Biochemist: The target is a class I adenylate-forming enzyme family protein from Actinomycetes, possibly a single domain of it: MGRFDEDGYLYVVDRMKDLIIRGGFNVFPRDVEDALLEHDAVAAAAVVGVPDEKSGEEVVAVVALHPGASAGGEDLVAFAQDRLARYKYPREVRIVEAIPLTSVGKTDRKAVRALVRG

The starting antibody Fv, numbered sequentially along each chain, is: VH: EVQLVESGGGLMRPGGSLKLSCAASGFTFSNYDFSWVRQTPEKRLEWVAYIRYTPYGTYYADTEKGRFTISRDNAKNTLYLQLSSLKIEDTAMYYCVREDILSPDGAYWGQGTSVTVSS VL: DIKMTQSPSSMYASLGERVTFTCKASQDIDNFVSWFQQRPGKSPKTLIYRASNLDDGVPSRFSGSGSGQDYSLTISSLEYEDMGVYFCLQDYMYPLTFGGGTKLELK

Here is the predicted structure of the unmutated complex.
């Protein structure tokens, strides 16, 4: 129970550090990433907030496809729109060769934000 | 004062095409999202299409996918709906609706433009 | 798709009466509900957004409430100008869906 409770606590803390606040609404990247991963073509997804004049932050995703798979960014936005509340879905999805990783093999969200902003 | 004025409606046969326009004034057009909503002769309201304030965000109701195209020209403060392959069930009053899911402001409705499809 | 159910399709009420409209969603929609009034021959007008916020210029006799799947619009004291059809809308998920409307008639 203690390990499970500590694991539950650690999970909650990790989600909060990546929190996107879009127009006053809380968007957890994992919820959006999980929705995108339901698409058969999607091998990996990374979701970040980027500065936006209207909403403060905007939800943007970067996706790597399975080898040989085909999907467009707009198709993946529509896929997410069907599965997520209107305030959560990524307004842009970019297809990349690989998701940026840190030296320990975790998603490098700072690198993802830099890539999206261009 | 906020204004939304729709135009371009008319009487059409099935299979025809129309382009509806919505001229907007009294607010910063480029800061808002828009929808087209139609009202059937039975008075039911049906959401048709949505366009985000940036040019790359659209979403369509399933019954209109592939037949209708929503677009906007921010320089002209004008929203458009291209109707193609018209069916009798597309007969409705078509409303331009300004909406902003992020704003506490309620939706603003235009006066509507009538589309009638009959053989 | 999220179904918005308004029933009955019409109701009758007297001037000064308290009137309540109800709208039920087929799932939890987290207060993403708007209410509209459509007077005879006019376009719809927003009354309430996000379940309980009064839109600008709407008389204070209108109020919205509810949570989860169950939402209500109340007119505290009915006036002649309130005749028309009242619709709810969910804008929580695509596609946006309206209730079937409730027609309010005076008598």
């Amino acid at each position: 129970m203690g390990r499970f409770d500590e694991d539950g606590y650690l999970y909650v803390v990790d989600r909060m550090k990546d929190l996107i606040i879009r127009g006053g609404f809380n968007v957890f990247p994992r919820d959006v990433e999980d929705a995108l991963l339901e698409h058969d073509a999607v091998a990996a997804a990374a979701v970040v907030g980027v500065p936006d004049e209207k909403s403060g932050e905007e939800v943007v995703a970067v996706v790597a496809l399975h080898p040989g798979a085909s999907a467009g960014g707009e198709d993946l936005v529509a896929f997410a729109q069907d599965r997520l509340a209107r305030y959560k879905y990524p307004r842009e999805v970019r297809i990349v060769e690989a998701i940026p990783l840190t030296s320990v093999g975790k998603t490098d969200r700072k690198a993802v934000r830099a890539l999206v902003r261009g | 004062e906020v204004q939304l004025v729709e135009s371009g409606g008319g009487l059409m046969r099935p299979g025809g095409s129309l382009k509806l326009s919505c001229a907007a004034s009294g607010f910063t057009f480029s800061n808002y999202d828009f929808s087209w909503v139609r009202q059937t002769p039975e008075k039911r309201l049906e959401w048709v299409a949505y366009i985000r304030y940036t040019p790359y965000g659209t979403y369509y109701a399933d019954t209109e996918k592939g037949r209708f195209t929503i677009s906007r020209d921010n320089a002209k403060n004008t929203l458009y709906l291209q109707l193609s392959s018209l069916k009798i069930e597309d007969t409705a009053m078509y409303y331009c609706v300004r909406e902003d899911i992020l704003s506490p402001d309620g939706a603003y409705w235009g006066q509507g433009t009538s589309v009638t499809v009959s053989s | 798709d999220i179904k918005m159910t308004q029933s009955p399709s019409s109701m009758y009420a007297s001037l000064g009466e308290r009137v309540t409209f109800t709208c039920k969603a087929s799932q939890d929609i987290d207060n993403f509900v708007s209410w509209f009034q459509q007077r005879p021959g006019k376009s719809p007008k927003t009354l309430i957004y996000r379940a309980s916020n009064l839109d600008d210029g709407v008389p204070s006799r209108f109020s919205g409430s509810g949570s989860g799947q169950d939402y209500s619009l109340t007119i505290s004291s009915l006036e002649y100008e309130d005749m028309g059809v009242y619709f709810c809308l969910q804008d929580y998920m695509y596609p946006l869906t309206f209730g079937g409307g409730t027609k309010l008639e005076l008598k």

Structural biologist: Every structure and change in binding here comes from a computational prediction of the variant's interface, not from measurement.

Biochemist: What do heavy N31M and light D30E do in the first trial?

Structural biologist: Predicted affinity increases, and this variant becomes the reference. Heavy Met31 keeps the asparagine's backbone hydrogen bond to target Lys54 and also rests against that lysine. Light Asp30 has no steady partner, whereas the longer glutamate hydrogen-bonds to target Tyr87. Either mutation could account for the gain.

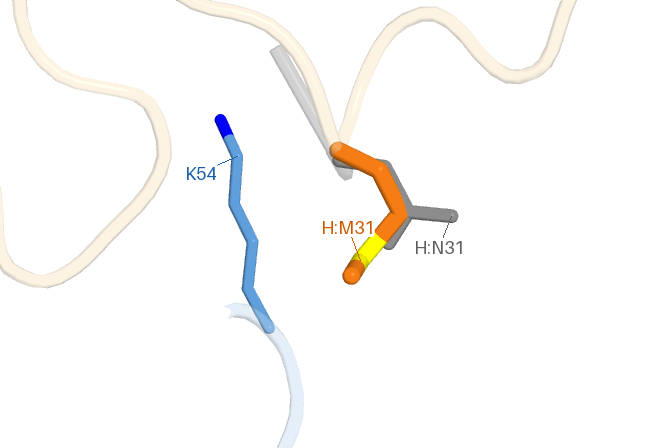
Heavy N31M beside target Lys54, with the old side chain in gray, the new one in orange and the target in blue. Dashes in these pictures mark polar contacts in a single prediction; the discussion ignores those that don't recur across predictions.

Biochemist: What about heavy Y53V with light F32Y?

Structural biologist: Predicted binding is far weaker, so the reference stands. Heavy Tyr53 normally hydrogen-bonds to target Asp52 and lies against Lys54, while light Phe32 meets the rings of target Phe25 and Tyr87. The variant cannot be placed reliably on the target, so its contacts offer no explanation.

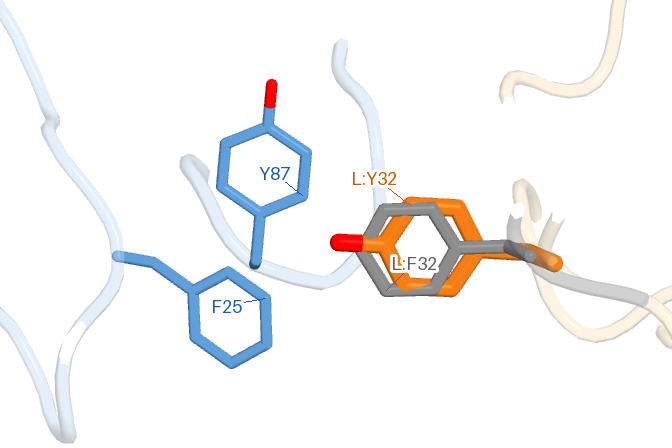
Light F32Y with target Phe25 and Tyr87.

Biochemist: How does heavy S103L fare alongside light N53K and Y92F?

Structural biologist: The predicted effect is positive, and all three enter the reference. Heavy Leu103 reaches target Lys54, where serine makes no lasting contact, plausibly by covering the lysine's hydrocarbon stem. Light position 53 has no steady partner either way. Light Phe92 preserves the contact with target Ala85 and the backbone hydrogen bond to Arg86, neither needing the tyrosine hydroxyl. The leucine's contribution isn't isolated.

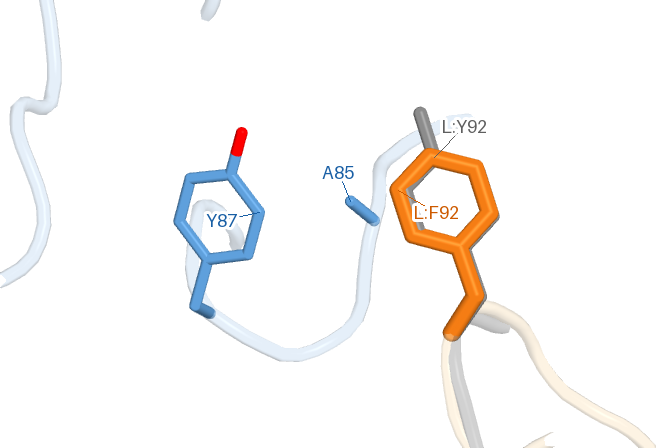
Light Y92F with target Ala85 and Tyr87.

Biochemist: And heavy M31P alone?

Structural biologist: Predicted affinity is essentially unchanged, and methionine stays. Proline retains the backbone hydrogen bond to target Lys54 but gives up the packing, which suggests that the methionine's extra contact matters little.

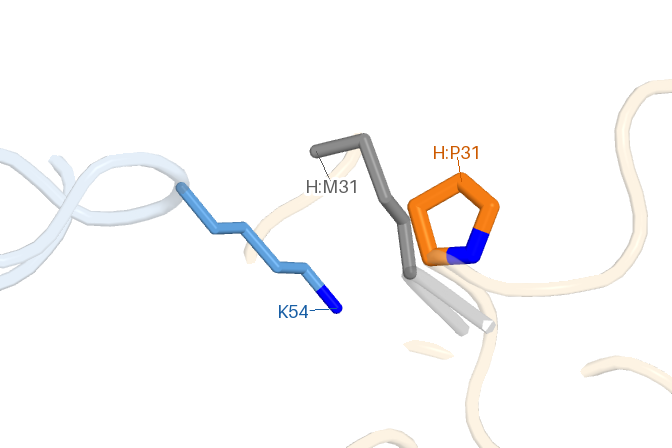
Heavy M31P beside target Lys54.

Biochemist: What happens with heavy T58W plus light F32H and Y94F?

Structural biologist: Predicted affinity falls, so none is kept. Heavy Thr58 only grazes target Gln81, while tryptophan leans on Glu74. Light His32 still meets target Phe25 and Tyr87, and light Phe94 still meets target Gln81, Arg86 and Tyr89. Heavy Tyr50 even gains a hydrogen bond to that Tyr89. These contacts don't explain the decline.

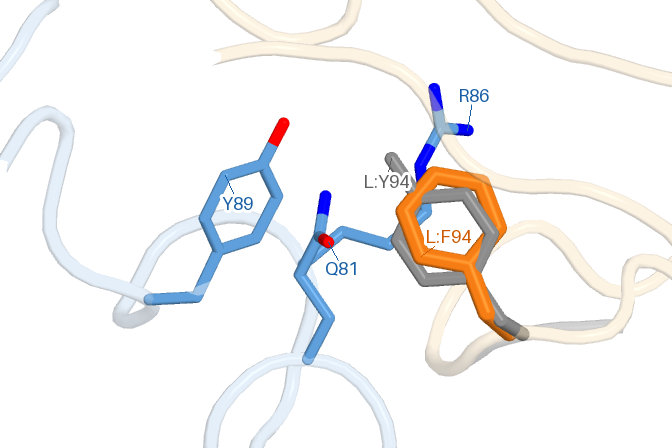
Light Y94F among target Gln81, Arg86 and Tyr89.

Biochemist: What is the result of heavy D100R?

Structural biologist: It is expected to reduce affinity sharply and is dropped. Heavy Asp100 forms a salt bridge with target Lys54, but arginine finds no stable partner. That lysine also loses its salt bridge with heavy Asp33 and its contact with heavy Leu103, and heavy Tyr59 no longer rests against target Asp82. A positive charge probably disrupts the acidic surroundings that hold the lysine.

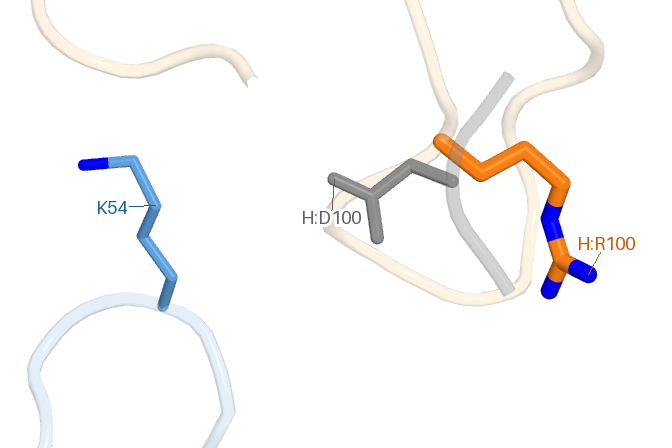
Heavy D100R beside target Lys54.

Biochemist: How about heavy M31D and Y53R with light Y94M?

Structural biologist: Predicted affinity decreases greatly, leaving the reference as it is. Heavy Asp31 trades a backbone hydrogen bond for a salt bridge to target Lys54, but heavy Asp33 and Asp100 lose their bridges to it. Heavy Arg53 merely brushes target Glu58, without the tyrosine's hold on Asp52 and Lys54. Light Met94 keeps target Arg86 but loses Gln81 and Tyr89.

Nearby, heavy Arg52 exchanges its salt bridge to target Glu58 for contacts with Tyr89 and the Pro90 backbone, and heavy Thr54 meets target Arg91. The new interactions apparently fail to compensate, though no single mutation can be blamed.

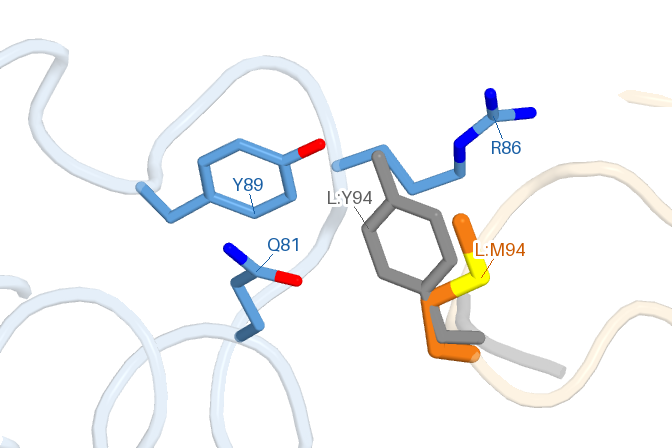
Light Y94M among target Gln81, Arg86 and Tyr89.

Biochemist: What does light M93V do?

Structural biologist: Predicted binding is weaker, so methionine remains. It lies against target Arg83 and Leu84, whereas valine only skims Leu84, Ala85 and Arg86. The short, branched side chain seems to lack the necessary reach.

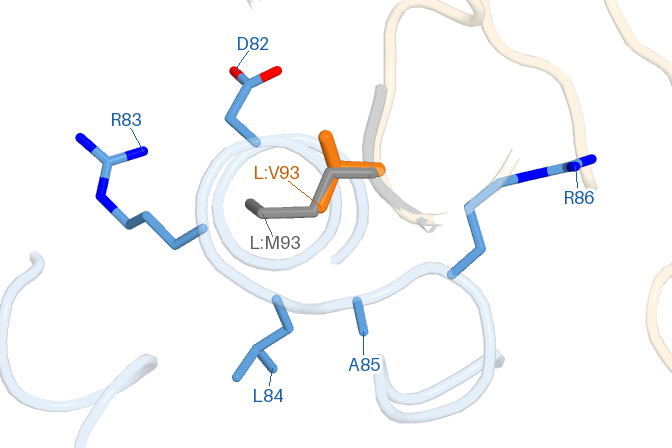
Light M93V along target Asp82, Arg83, Leu84, Ala85 and Arg86.

Biochemist: And heavy G57L?

Structural biologist: Predicted affinity rises, and the mutation joins the reference. Glycine has no steady contact, while leucine settles against target Val77, on a helix, and Arg91. This lone change probably helps by burying nonpolar surface on the valine and the arginine's stem.

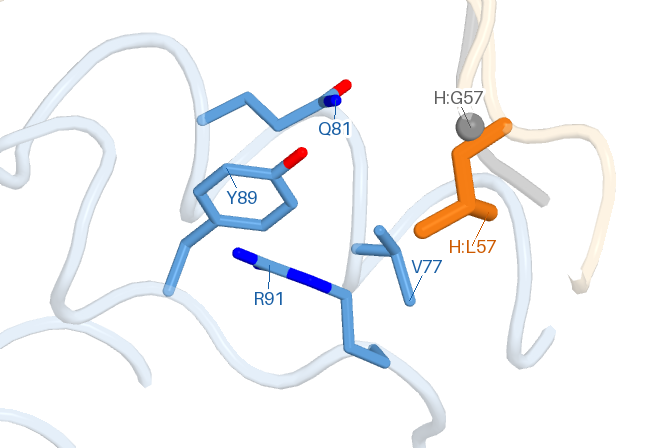
Heavy G57L with target Val77, Gln81, Tyr89 and Arg91.

Biochemist: What comes of heavy E99G with light D91N and F92L?

Structural biologist: The predicted effect is strongly negative, and the set is discarded. Glycine removes heavy Glu99's salt bridge to target Arg86, and the antibody sits differently. Light residue 91 goes from grazing that arginine to a backbone hydrogen bond with target Asn26. Light residue 92 leaves target Ala85 and Arg86 for Phe25, Tyr87 and the Asn26 backbone. Together, the mutations may release the grip on Arg86 that orients the antibody.

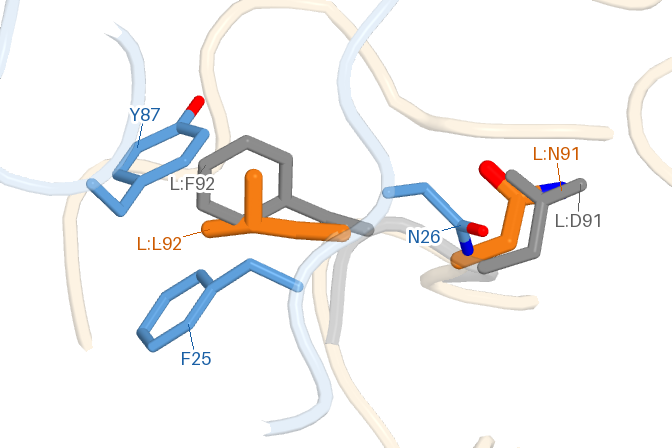
Light F92L and D91N with target Phe25, Asn26 and Tyr87, the old binder superimposed on the new pose.

Biochemist: How do heavy Y50F and Y53M fare with light Y94N?

Structural biologist: Predicted affinity falls steeply, and the reference holds. Heavy residue 50 stays at the fringe of target Arg86 and Tyr89. Heavy Met53 still touches target Lys54 but lacks the hydrogen bond to Asp52. Light Asn94 keeps a hydrogen bond to target Arg86, losing the one to Tyr89 and the ring's contacts with Gln81, Arg86 and Tyr89. The latter two replacements each seem to do only part of a tyrosine's job.

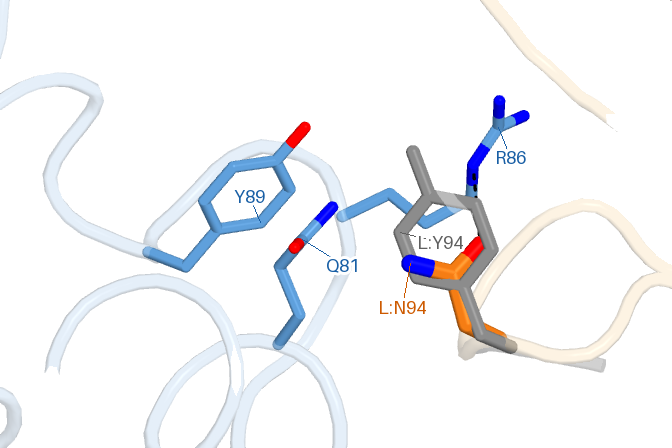
Light Y94N among target Gln81, Arg86 and Tyr89.

Biochemist: What about heavy E99S by itself?

Structural biologist: It is expected to reduce affinity, so glutamate stays. Serine is short and neutral, and the salt bridge to target Arg86 disappears. Light Asp91 forms one with that arginine instead, apparently an incomplete substitute.

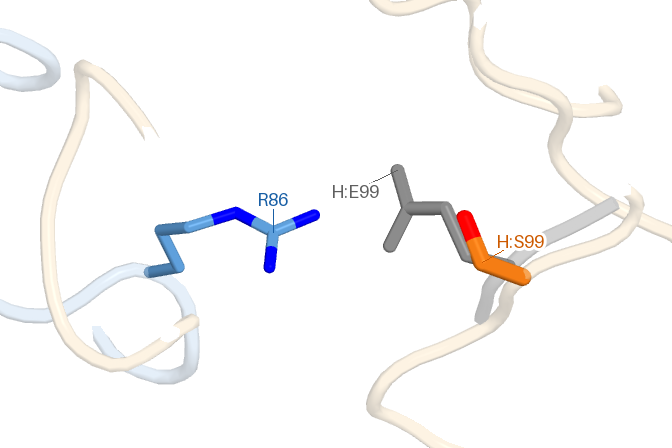
Heavy E99S beside target Arg86.

Biochemist: What does the trial with heavy R52S and L102M show?

Structural biologist: Predicted binding is about the same, and neither is adopted. Heavy Ser52 loses the arginine's salt bridge to target Glu58 and most contact with Arg91, but also avoids placing two positive charges together. Heavy Met102 keeps leucine's contacts with target Arg22 and Phe25 and adds Tyr87. Gains and losses may cancel.

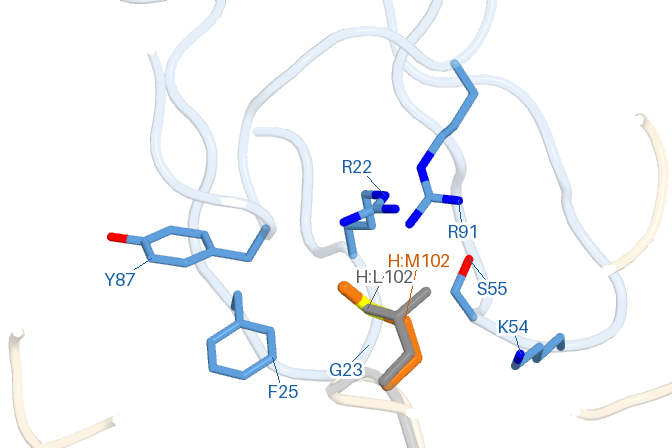
Heavy L102M with neighboring target residues, including Arg22, Phe25 and Tyr87.

Biochemist: And heavy Y50T, Y59F and E99T together?

Structural biologist: There is a large decrease in predicted affinity, so none carries forward. Heavy Thr50 loses marginal contacts with target Arg86 and Tyr89. Heavy Phe59 retains target Gln81 but neither rests against nor hydrogen-bonds to Asp82. Heavy Thr99 loses the salt bridge to target Arg86, with light Asp91 again stepping in. That loss probably contributes, as with serine, and the others may add to it.

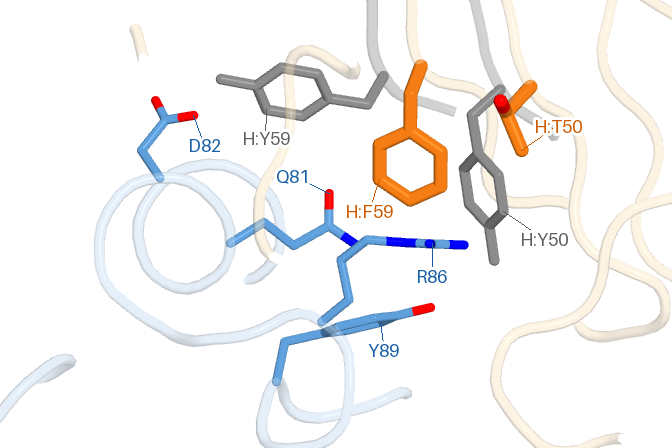
Heavy Y59F and Y50T with target Gln81, Asp82, Arg86 and Tyr89.

Biochemist: What happens with heavy Y59H and D100N plus light F32N?

Structural biologist: The predicted effect is negative, and the reference is retained. Heavy His59 hydrogen-bonds to target Gln81 and Asp82 but loses tyrosine's packing against Asp82. Heavy Asn100 gives up the salt bridge to target Lys54, and light Asn32 loses target Tyr87 and scarcely reaches Phe25.

Elsewhere, heavy Tyr53 loses its bond to target Asp52, and heavy Leu102 leaves target Phe25. Heavy Arg52 and Leu57 gain contacts with target Tyr89, and Arg52's charge no longer crowds target Arg91. The lost ionic and aromatic interactions plausibly outweigh those gains.

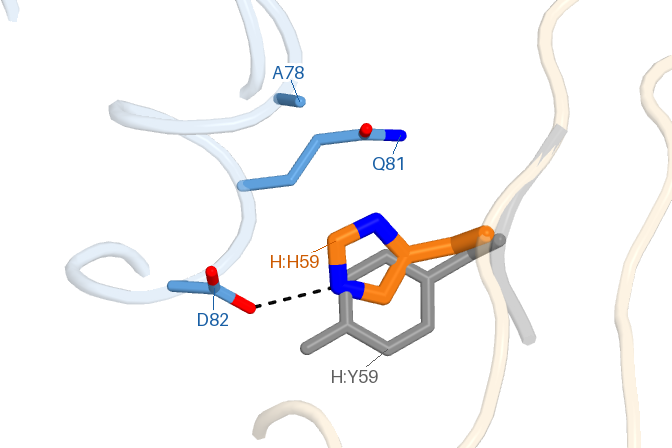
Heavy Y59H with target Ala78, Gln81 and Asp82.

Biochemist: Which design is best overall?

Structural biologist: The one carrying heavy N31M, G57L and S103L with light D30E, N53K and Y92F. Its predicted binding is far stronger than the starting antibody's, and its interface is confidently modelled.

Its sequence is: VH: EVQLVESGGGLMRPGGSLKLSCAASGFTFSMYDFSWVRQTPEKRLEWVAYIRYTPYLTYYADTEKGRFTISRDNAKNTLYLQLSSLKIEDTAMYYCVREDILLPDGAYWGQGTSVTVSS VL: DIKMTQSPSSMYASLGERVTFTCKASQDIENFVSWFQQRPGKSPKTLIYRASKLDDGVPSRFSGSGSGQDYSLTISSLEYEDMGVYFCLQDFMYPLTFGGGTKLELK

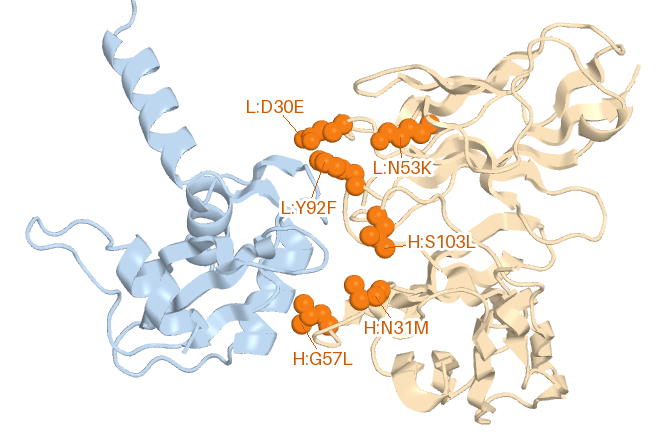
The final complex, with the target in pale blue, the antibody in pale orange and side chains that differ from the start as orange spheres.

Biochemist: So what does this target want from a binder?

Structural biologist: The predictions favor acidic partners for two basic loop residues: heavy Asp100 for target Lys54 and heavy Glu99 for target Arg86. They also favor nonpolar side chains with enough reach, namely heavy Leu57 against target Val77 and Arg91, and light Met93 against target Arg83 and Leu84. Single mutations support all four.

Less directly, combined mutations point to tyrosines that both pack and hydrogen-bond at heavy 53, heavy 59 and light 94, and to phenylalanine at light 32 against target Phe25 and Tyr87. Heavy 31, 52 and 102 appear more tolerant. The predictions argue against removing the charge at heavy 99, reversing it at heavy 100, shortening light 93, or giving up those aromatic contacts.